The target was the bacterial transcription elongation factor GreA.

Target sequence: MASKETILTAEGLRKLKEELAQRKGEIREEIVERLKEARAQGDLSENSEYDQAKEDQGKNEGRILELEQMIKTATIIDDSASKAAGIVSLGSTVLLKDVETGDEETYTIVGTTEADPFENRISNESPVGAAILGCKVHDVVVTKTPVGELSYEIVEIK

Starting minibinder sequence: GKSSKFEKKAKKMKRKGLLDSKEEEALEEAYKEVTGKLKGLPEERKFEIFVEIFRIKIRKIERQ

Modelled complex:
């Protein structure tokens, strides 16, 4: 599935390596402990916790293999030219301001395979990511989401 | 955290335009798996598992 060359910034590669280390260490150990805890609660009649931990174990091992392949085939690109030009590109970390509320949040724009919205890494195919790619710092963009229309100002490219 | 914490986070990401439609589906599936299948674990552990399931699902999304 991920047999193609993976294109990353240096930061993107470092993040994949960090995830790989976590999954081979801390996460794998946590899954083992979940299995132990499920058994230690005595009756496994609530087997859903045990079954889910076994499923997560398989999913974790599969992700490890994906990460190893992505890292092995990674090609590193440099995003410094677009940052210096004040243009949002793949790999950019941007400070966005919601025009209506004034709320500011920092996001990193990545490809869909590197997306992790819980770490503010949003894909270039998300409504916000797609709307701001190629835009200049201080541009105001309008995008539509499933729940309405949003306006963001690109305050800074970090 | 509580199960309402999961819902608040998911709604926030949708409202802010942070997810494409396939990622939204993955988030909903992950929520259903955690709330339907996990018992006897601390809510913080349930939330961590929810995040992990979501991450796995979005990596498996086939894209053109």
């Amino acid at each position: 599935m991920a047999s193609k060359e993976t294109i990353l910034t240096a930061e993107g590669l470092r993040k994949l390596k960090e995830e790989l280390a976590q999954r081979k260490g801390e996460i794998r150990e946590e899954i083992v402990e979940r299995l132990k805890e499920a058994r230690a609660q005595g009756d496994l009649s609530e087997n859903s916790e045990y079954d889910q931990a076994k499923e997560d174990q398989g999913k974790n091992e599969g992700r490890i293999l994906e990460l190893e392949q992505m890292i092995k085939t990674a090609t590193i690109i440099d995003d410094s030219a677009s940052k210096a030009a004040g243009i949002v590109s793949l790999g950019s970390t941007v400070l966005l301001k919601d025009v209506e509320t004034g709320d500011e949040e920092t996001y990193t724009i990545v490809g869909t395979t590197e997306a992790d919205p819980f770490e503010n890494r949003i894909s270039n195919e998300s409504p916000v990511g797609a709307a701001i790619l190629g835009c200049k710092v201080h541009d105001v963009v309008v995008t539509k989401t499933p729940v309405g229309e949003l306006s963001y100002e690109i305050v800074e490219i970090k | 955290g509580k199960s309402s914490k999961f819902e608040k986070k998911a709604k926030k990401m949708k409202r802010k335009g942070l997810l494409d439609s396939k990622e939204e589906e993955a988030l909903e599936e992950a929520y259903k798996e955690v709330t339907g299948k996990l018992k006897g674990l601390p809510e913080e552990r349930k939330f961590e598992i929810f995040v992990e399931i979501f991450r796995i699902k979005i990596r498996k999304i086939e894209r053109q």

All structures and effects on binding described here were predicted from computer models of the interface, not measured.

## Step 1: Positions 16, 23, 47 and 53

The first step introduced K16R/E23P/F47R/I53L. The binder's Lys16 had made a backbone hydrogen bond to target Tyr152, and Phe47 had rested against target Phe118, while Glu23 and Ile53 only grazed the surface. Under these substitutions, the interface was predicted to become much weaker. The variant could not be placed reliably. A proline in the second helix and a charge replacing an aromatic contact were both plausible causes.

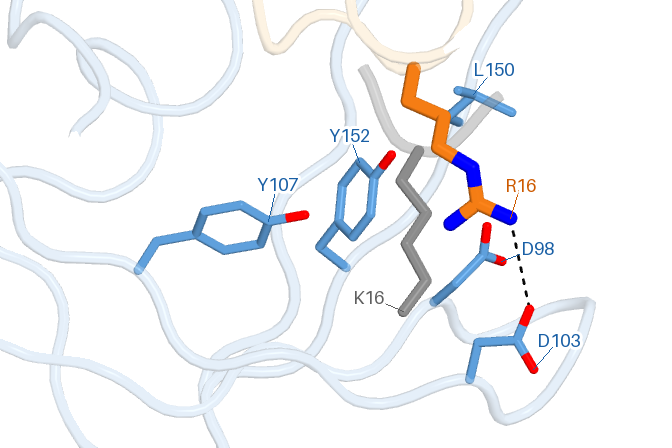
K16R near target Tyr107, Leu150 and Tyr152, with the old side chain in gray, the new one in orange and target residues in blue. Each close-up shows one of several predicted models, with close polar atoms joined by dashes; the text goes by what most predictions agree on, which may be fewer bonds.

## Step 2: Positions 12, 16, 31 and 54

Next came K12R/K16L/Y31Q/F54Y. The binder's Lys12 and Tyr31 had lacked steady contacts, Lys16 had bonded to target Tyr152, and Phe54 had lain against target Pro117 and Phe118. Taken together, the substitutions appeared to favor predicted binding, and the variant became the parent sequence.

Arg12 formed a salt bridge with target Glu105, Leu16 and Tyr54 preserved their predecessors' contacts, and Gln31 remained uninvolved. As the binder shifted, its Leu18 reached target Val128 and its Asp20 hydrogen-bonded to target Ser123, although its Arg63 lost target Thr112 and Glu125. The new contacts may have contributed, but no substitution could be credited individually.

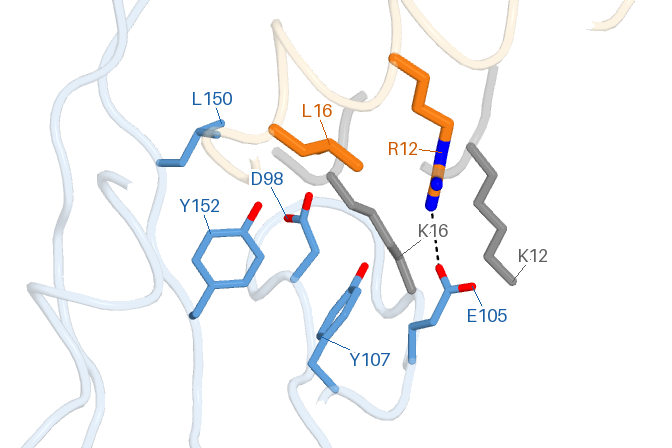
K16L and K12R near target Glu105, Tyr107, Leu150 and Tyr152.

## Step 3: Positions 19 and 45

L19E/R45H altered the binder's loop residue Leu19, which had touched target Pro117, and Arg45, which had no lasting partner in its third-helix position. The pair was judged a heavy loss for predicted binding. No dependable complex emerged, perhaps because a carboxylate was poorly suited to the nonpolar proline ring.

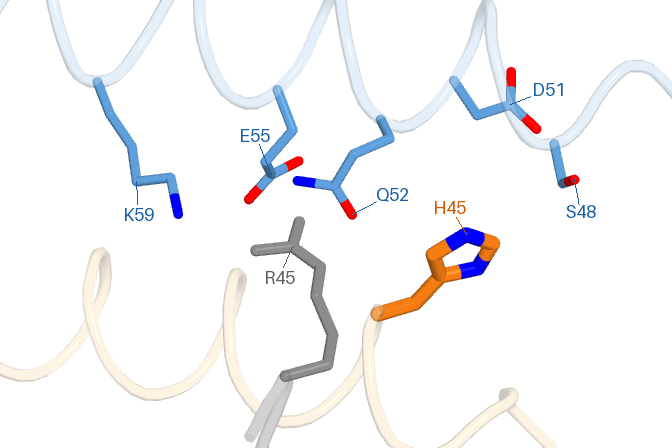
R45H near target Gln52, Glu55 and Lys59, with the variant laid onto the earlier design's pose.

## Step 4: Position 55

R55Y removed a third-helix arginine that had formed salt bridges with target Asp116 and Glu119. This substitution left predicted binding essentially unchanged and was not retained. Tyr55 lay against target Asp116 and hydrogen-bonded to it, suggesting that a neutral donor could stand in for the charge.

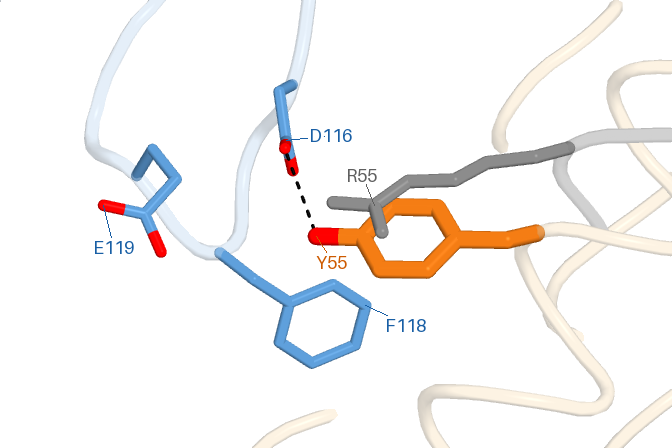
R55Y beside target Asp116, Phe118 and Glu119.

## Step 5: Position 47

F47I replaced a third-helix ring that had contacted target Phe118. With isoleucine there, the modelled binder held the target far less firmly. Ile47 found no steady partner, and the binder's Met13 and Tyr54 also lost target Phe118, although its Phe6 gained that contact. Hydrophobicity alone seemed insufficient: the shorter, branched side chain probably could not reproduce the ring's fit.

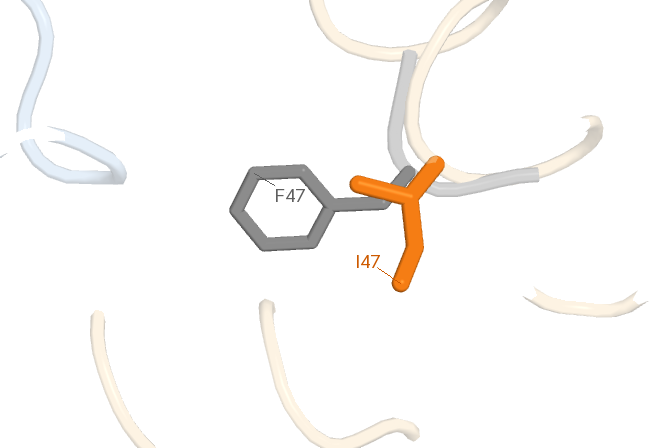
F47I, with the old binder laid onto the new pose and no target residue near enough to be drawn.

## Step 6: Positions 20 and 54

In D20S/Y54F, the binder gave up Asp20, hydrogen-bonded to target Ser123 and close to the like-charged target Glu125, and Tyr54, which had touched target Pro117 and Phe118. With both substitutions in place, it was predicted to fall far short of the parent sequence.

Ser20 touched only target Glu125, while Phe54 kept the ring contacts. The binder moved, and its Arg12 lost target Glu105. Any relief of charge repulsion was apparently outweighed by the lost bonds or the missing tyrosine hydroxyl.

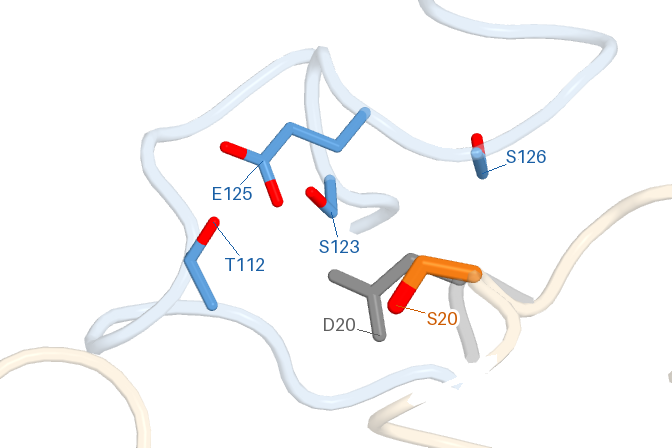
D20S near target Thr112, Ser123, Glu125 and Ser126.

## Step 7: Positions 16 and 45

L16A/R45E changed the binder's Leu16, whose backbone had bonded to target Tyr152, and the unengaged Arg45. Under this pair, the computed interface became much weaker. Ala16 kept the backbone bond and Glu45 made no steady contact, so the contacts did not explain the decline.

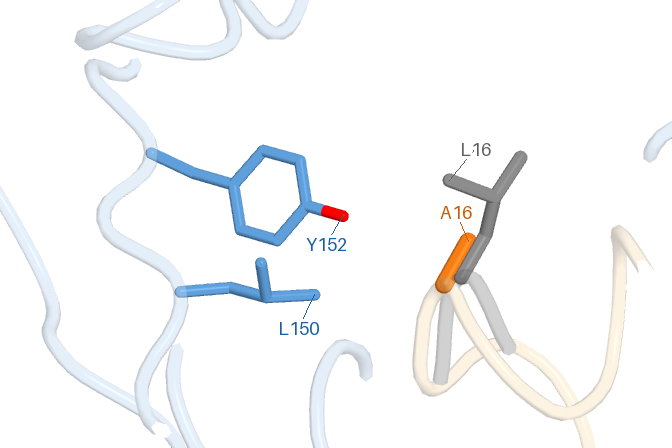
L16A near target Leu150 and Tyr152, with the old binder laid onto the new pose.

## Step 8: Positions 20, 50, 52 and 63

This step combined D20N/F50L/E52W/R63N. The binder's Asp20 had bonded to target Ser123 and Phe50 had touched target Phe118, whereas Glu52 and Arg63 had no stable partners in the parent sequence. As a set, the substitutions appeared to disfavor predicted binding strongly. The binding mode became uncertain, possibly because the loop's polar contact and an aromatic contact were disturbed together.

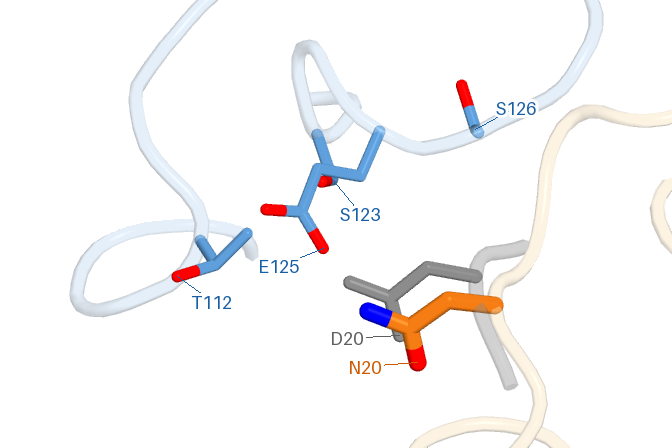
D20N near target Ser123 and Glu125, with the variant laid onto the earlier design's pose.

## Step 9: Positions 15 and 55

R15L/R55Q removed two binder arginines: Arg15 in the first helix had lain against target Val147, and Arg55 had paired with target Asp116 and Glu119. The combination ranked as a major loss for predicted binding, and no trustworthy arrangement was found. Glutamine may have been too short to reach the acidic residues, but the effect of Leu15 could not be separated.

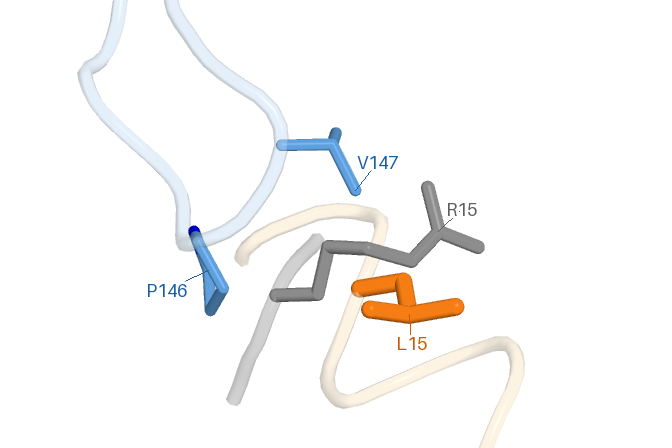
R15L beside target Pro146 and Val147.

## Step 10: Position 45

R45M concerned a binder residue that had made no persistent contact. It made no appreciable difference to predicted binding, and the parent sequence was kept. Met45 was equally unengaged, suggesting that this position lay outside the working interface and did not need a positive charge.

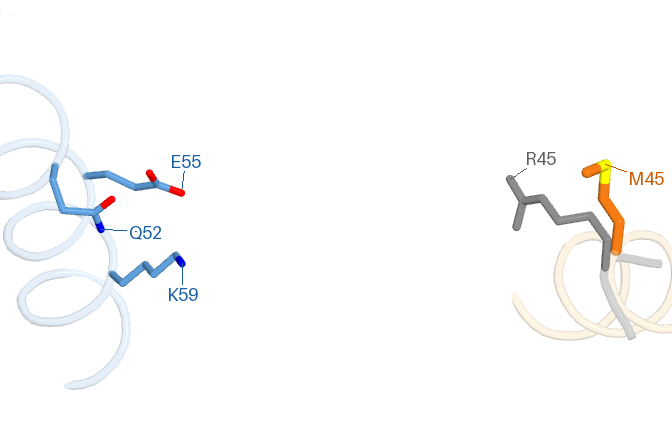
R45M near target Gln52, Glu55 and Lys59.

## Step 11: Positions 47 and 52

F47Y/E52D made two conservative changes in the binder's third helix, where Phe47 had touched target Phe118 and Glu52 had no steady partner. With this pair, the modelled binder held the target more firmly, and both substitutions were carried forward. Tyr47 preserved the aromatic contact and Asp52 remained free. The contacts thus revealed neither the source of the gain nor which substitution supplied it.

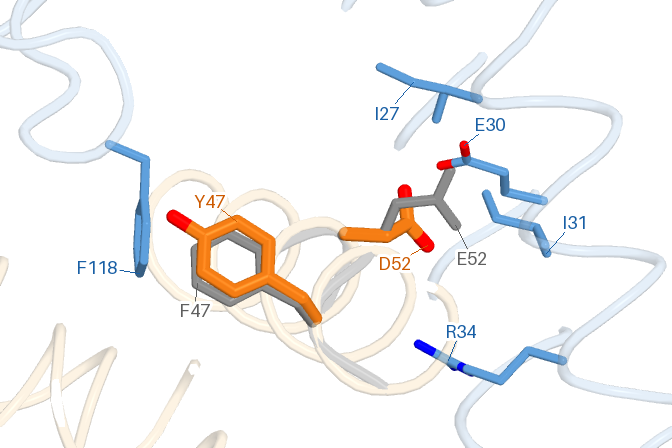
E52D and F47Y with target Glu30, Arg34 and Phe118, the old binder being laid onto the new pose.

## Step 12: Positions 13, 20, 45 and 57

The next variant carried M13V/D20S/R45I/K57P. The binder's Met13 had contacted target Pro117 and Phe118, and Asp20 had bonded to target Ser123; Arg45 and Lys57 had been unengaged. With these in place, the binder was expected to underperform the parent sequence by a wide margin. It adopted no convincing orientation. Proline could have broken the third helix, although the shorter side chains at positions 13 and 20 were also suspect.

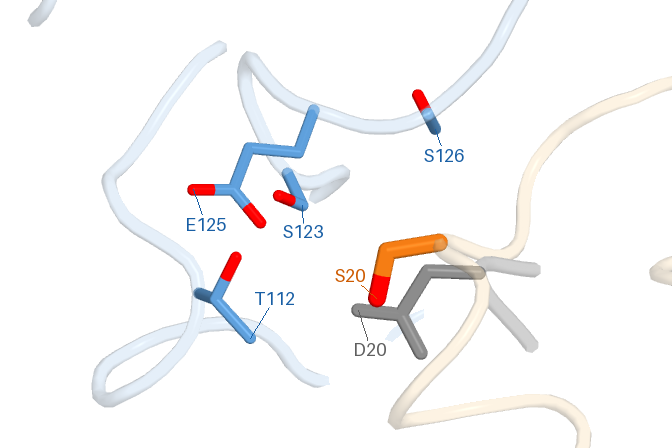
D20S with target Thr112, Ser123, Glu125 and Ser126.

## Step 13: Positions 9, 14, 20 and 48

K9F/K14L/D20K/E48Y replaced the binder's Lys9, which had touched target Phe118, Lys14, which had touched target Pro146, Asp20, bonded to target Ser123, and the unpartnered Glu48. Under these substitutions, the predicted interface weakened greatly.

Phe9 met target Pro117 and Phe118, and Lys20 formed a salt bridge with target Glu125, while Leu14 and Tyr48 made no steady contacts. However, the binder shifted, separating its Arg12, Met13 and Arg15 from target Glu105, Phe118 and Thr145, respectively. Attractive local contacts seemingly came at the expense of the wider fit.

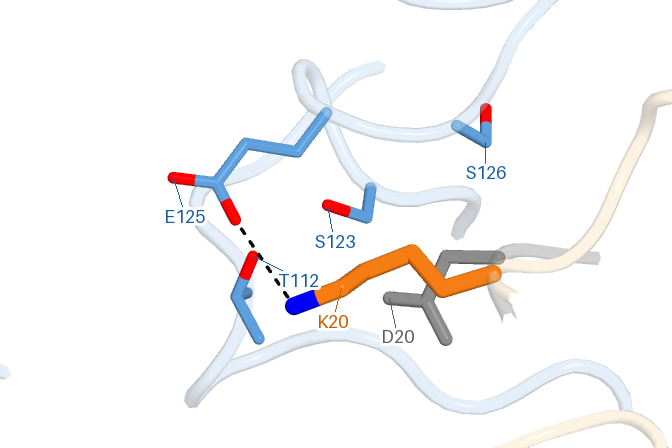
D20K near target Ser123, Glu125 and Ser126, with the old binder laid onto the new pose.

## Step 14: Position 58

I58Y changed a residue late in the binder's third helix that had made no steady contact. Taken on its own, it appeared to favor predicted binding, and it entered the parent sequence. Tyr58 hydrogen-bonded to the backbone of target Thr112, and the binder's Glu62 gained a hydrogen bond to the same residue, while its Asp20 lost some contact with target Ser123. Tyrosine's reach and hydroxyl probably secured this end of the helix in a way isoleucine could not.

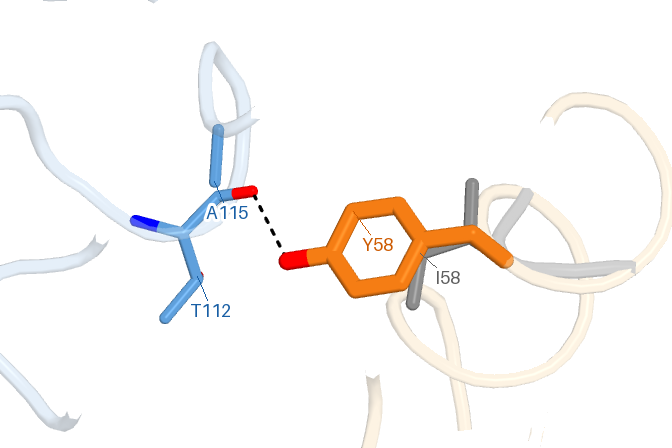
I58Y beside target Thr112 and Ala115, with the old binder laid onto the new pose.

## Step 15: Position 12

R12F removed the first-helix arginine that had paired with target Glu105. It was rated a severe loss for predicted binding. Phe12 made no lasting contact, and the binder's Glu23 lost target Pro117. A nonpolar ring offered little to a carboxylate, which suggested that the salt bridge mattered.

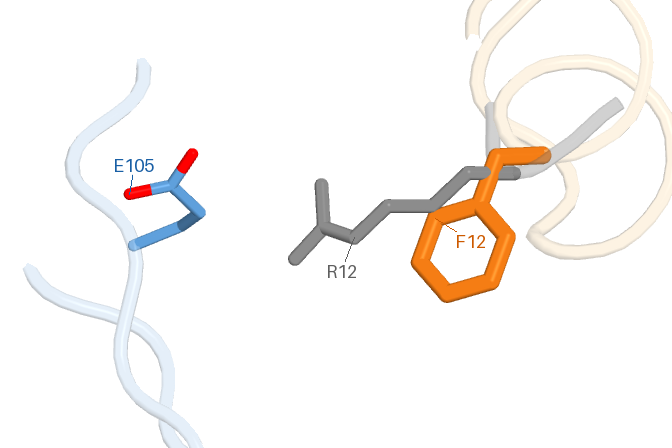
R12F near target Glu105.

## Step 16: Position 19

L19A shortened the binder's loop leucine, which had rested on target Pro117. The substitution hurt predicted binding and was discarded. Ala19 merely brushed target Ser126 and Pro127. Despite new contacts elsewhere, the binder's Met13 lost target Phe118 and its Glu23 lost target Pro117. As with the earlier glutamate variant, the result was consistent with a need for nonpolar bulk here.

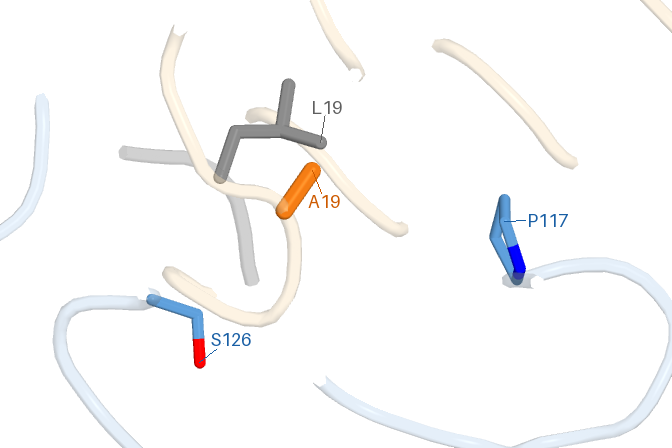
L19A near target Pro117 and Ser126.

## Step 17: Positions 23 and 47

E23A/Y47K altered the binder's Glu23 and Tyr47, which had contacted target Pro117 and Phe118, respectively. With this pair, the modelled binder held the target less firmly. Neither new residue kept a steady contact. The binder's Ala10 reached target Phe118, but its Lys9 and Met13 left that ring, and its Arg12 lost target Glu105. Removal of the aromatic side chain was a likely cause, given F47I, though it was not isolated here.

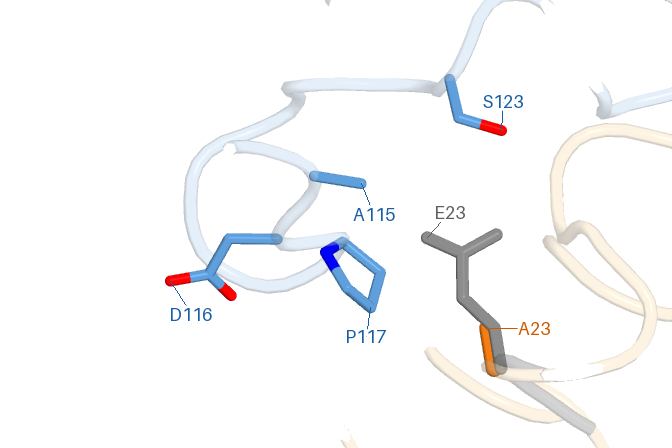
E23A near target Ala115, Asp116, Pro117 and Ser123.

## Step 18: Positions 23, 45, 47 and 62

E23S/R45E/Y47F/E62L followed. The binder's Glu23 had touched target Pro117, Arg45 had been free, Tyr47 had met target Phe118, and Glu62 had bonded to target Lys4 and Thr112. With all four in place, the binder was predicted roughly to match the parent sequence, which was retained.

Ser23 only skimmed target Pro117, Glu45 stayed free, Phe47 kept the ring contact, and Leu62 lay against target Thr112 and Thr113. Nonpolar contact may have offset the lost polar bonds. The apparent tolerance of Glu45 also pointed tentatively to L16A as the cause of the decline in step 7.

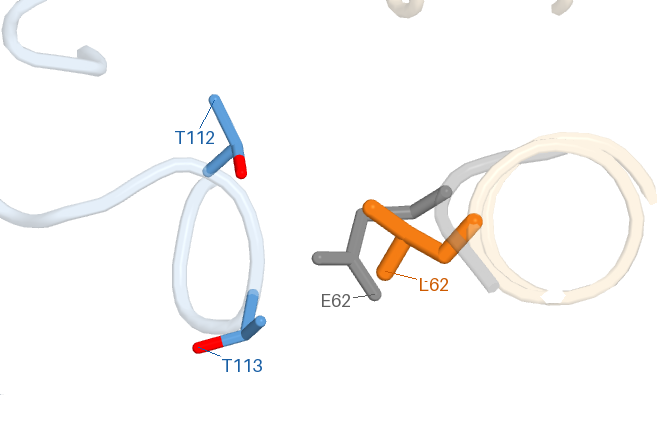
E62L beside target Thr112 and Thr113, with the old binder laid onto the new pose.

## Step 19: Position 55

R55F replaced the binder arginine that had bridged target Asp116 and Glu119. Under this substitution, the interface was predicted to become far weaker. Phe55 touched target Asp116 without bonding to it, the binder shifted, and its Glu23 lost target Pro117. Because tyrosine had been tolerated, albeit in an earlier parent sequence, the position seemed to need a long side chain able to donate a hydrogen bond.

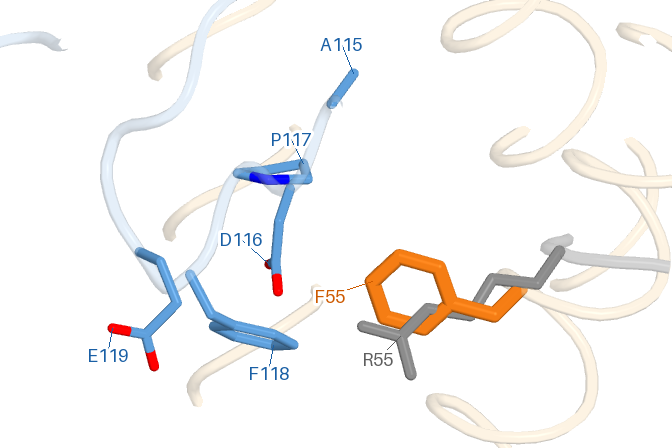
R55F near target Asp116, Phe118 and Glu119.

## What the predictions favored

The best design arose at step 14 and carried K12R/K16L/Y31Q/F47Y/E52D/F54Y/I58Y. Its interface was modelled with confidence, and it was predicted to bind far better than the starting design.

Final sequence: GKSSKFEKKAKRMKRLGLLDSKEEEALEEAQKEVTGKLKGLPEERKYEIFVDIYRIKYRKIERQ

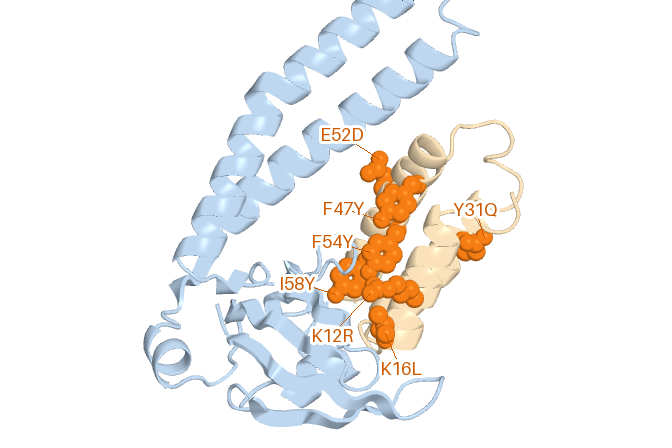
The final complex, with the target in pale blue, the binder in pale orange and side chains differing from the start as orange spheres.

The modelled interface centered on the target loop bearing Pro117 and Phe118, enclosed by the binder's Lys9, Met13, Leu19, Leu27, Tyr47, Phe50, Val51 and Tyr54. Here the predictions favored an aromatic ring at position 47 and a large nonpolar side chain at position 19. Nearby, the binder's Leu18 contacted target Tyr107, Ile122 and Val128, while backbone hydrogen bonds joined binder residues 15, 16 and 17 to target Thr145, Tyr152 and Val128, respectively.

Around this core, the predictions favored arginine at binder position 12 for target Glu105, arginine or tyrosine at 55 for target Asp116, and tyrosine at 58 for the backbone of target Thr112. The binder's Asp20 and Leu16 appeared worth keeping, although neither was changed alone. Position 45 seemed permissive, as, less certainly, did 23 and 62.

The predictions disfavored removing the ring at binder position 47, shrinking Leu19, and setting phenylalanine against the target's acidic residues from position 12 or 55. Helical prolines occurred only in poorly ranked combinations and, on general chemical grounds, were also best avoided.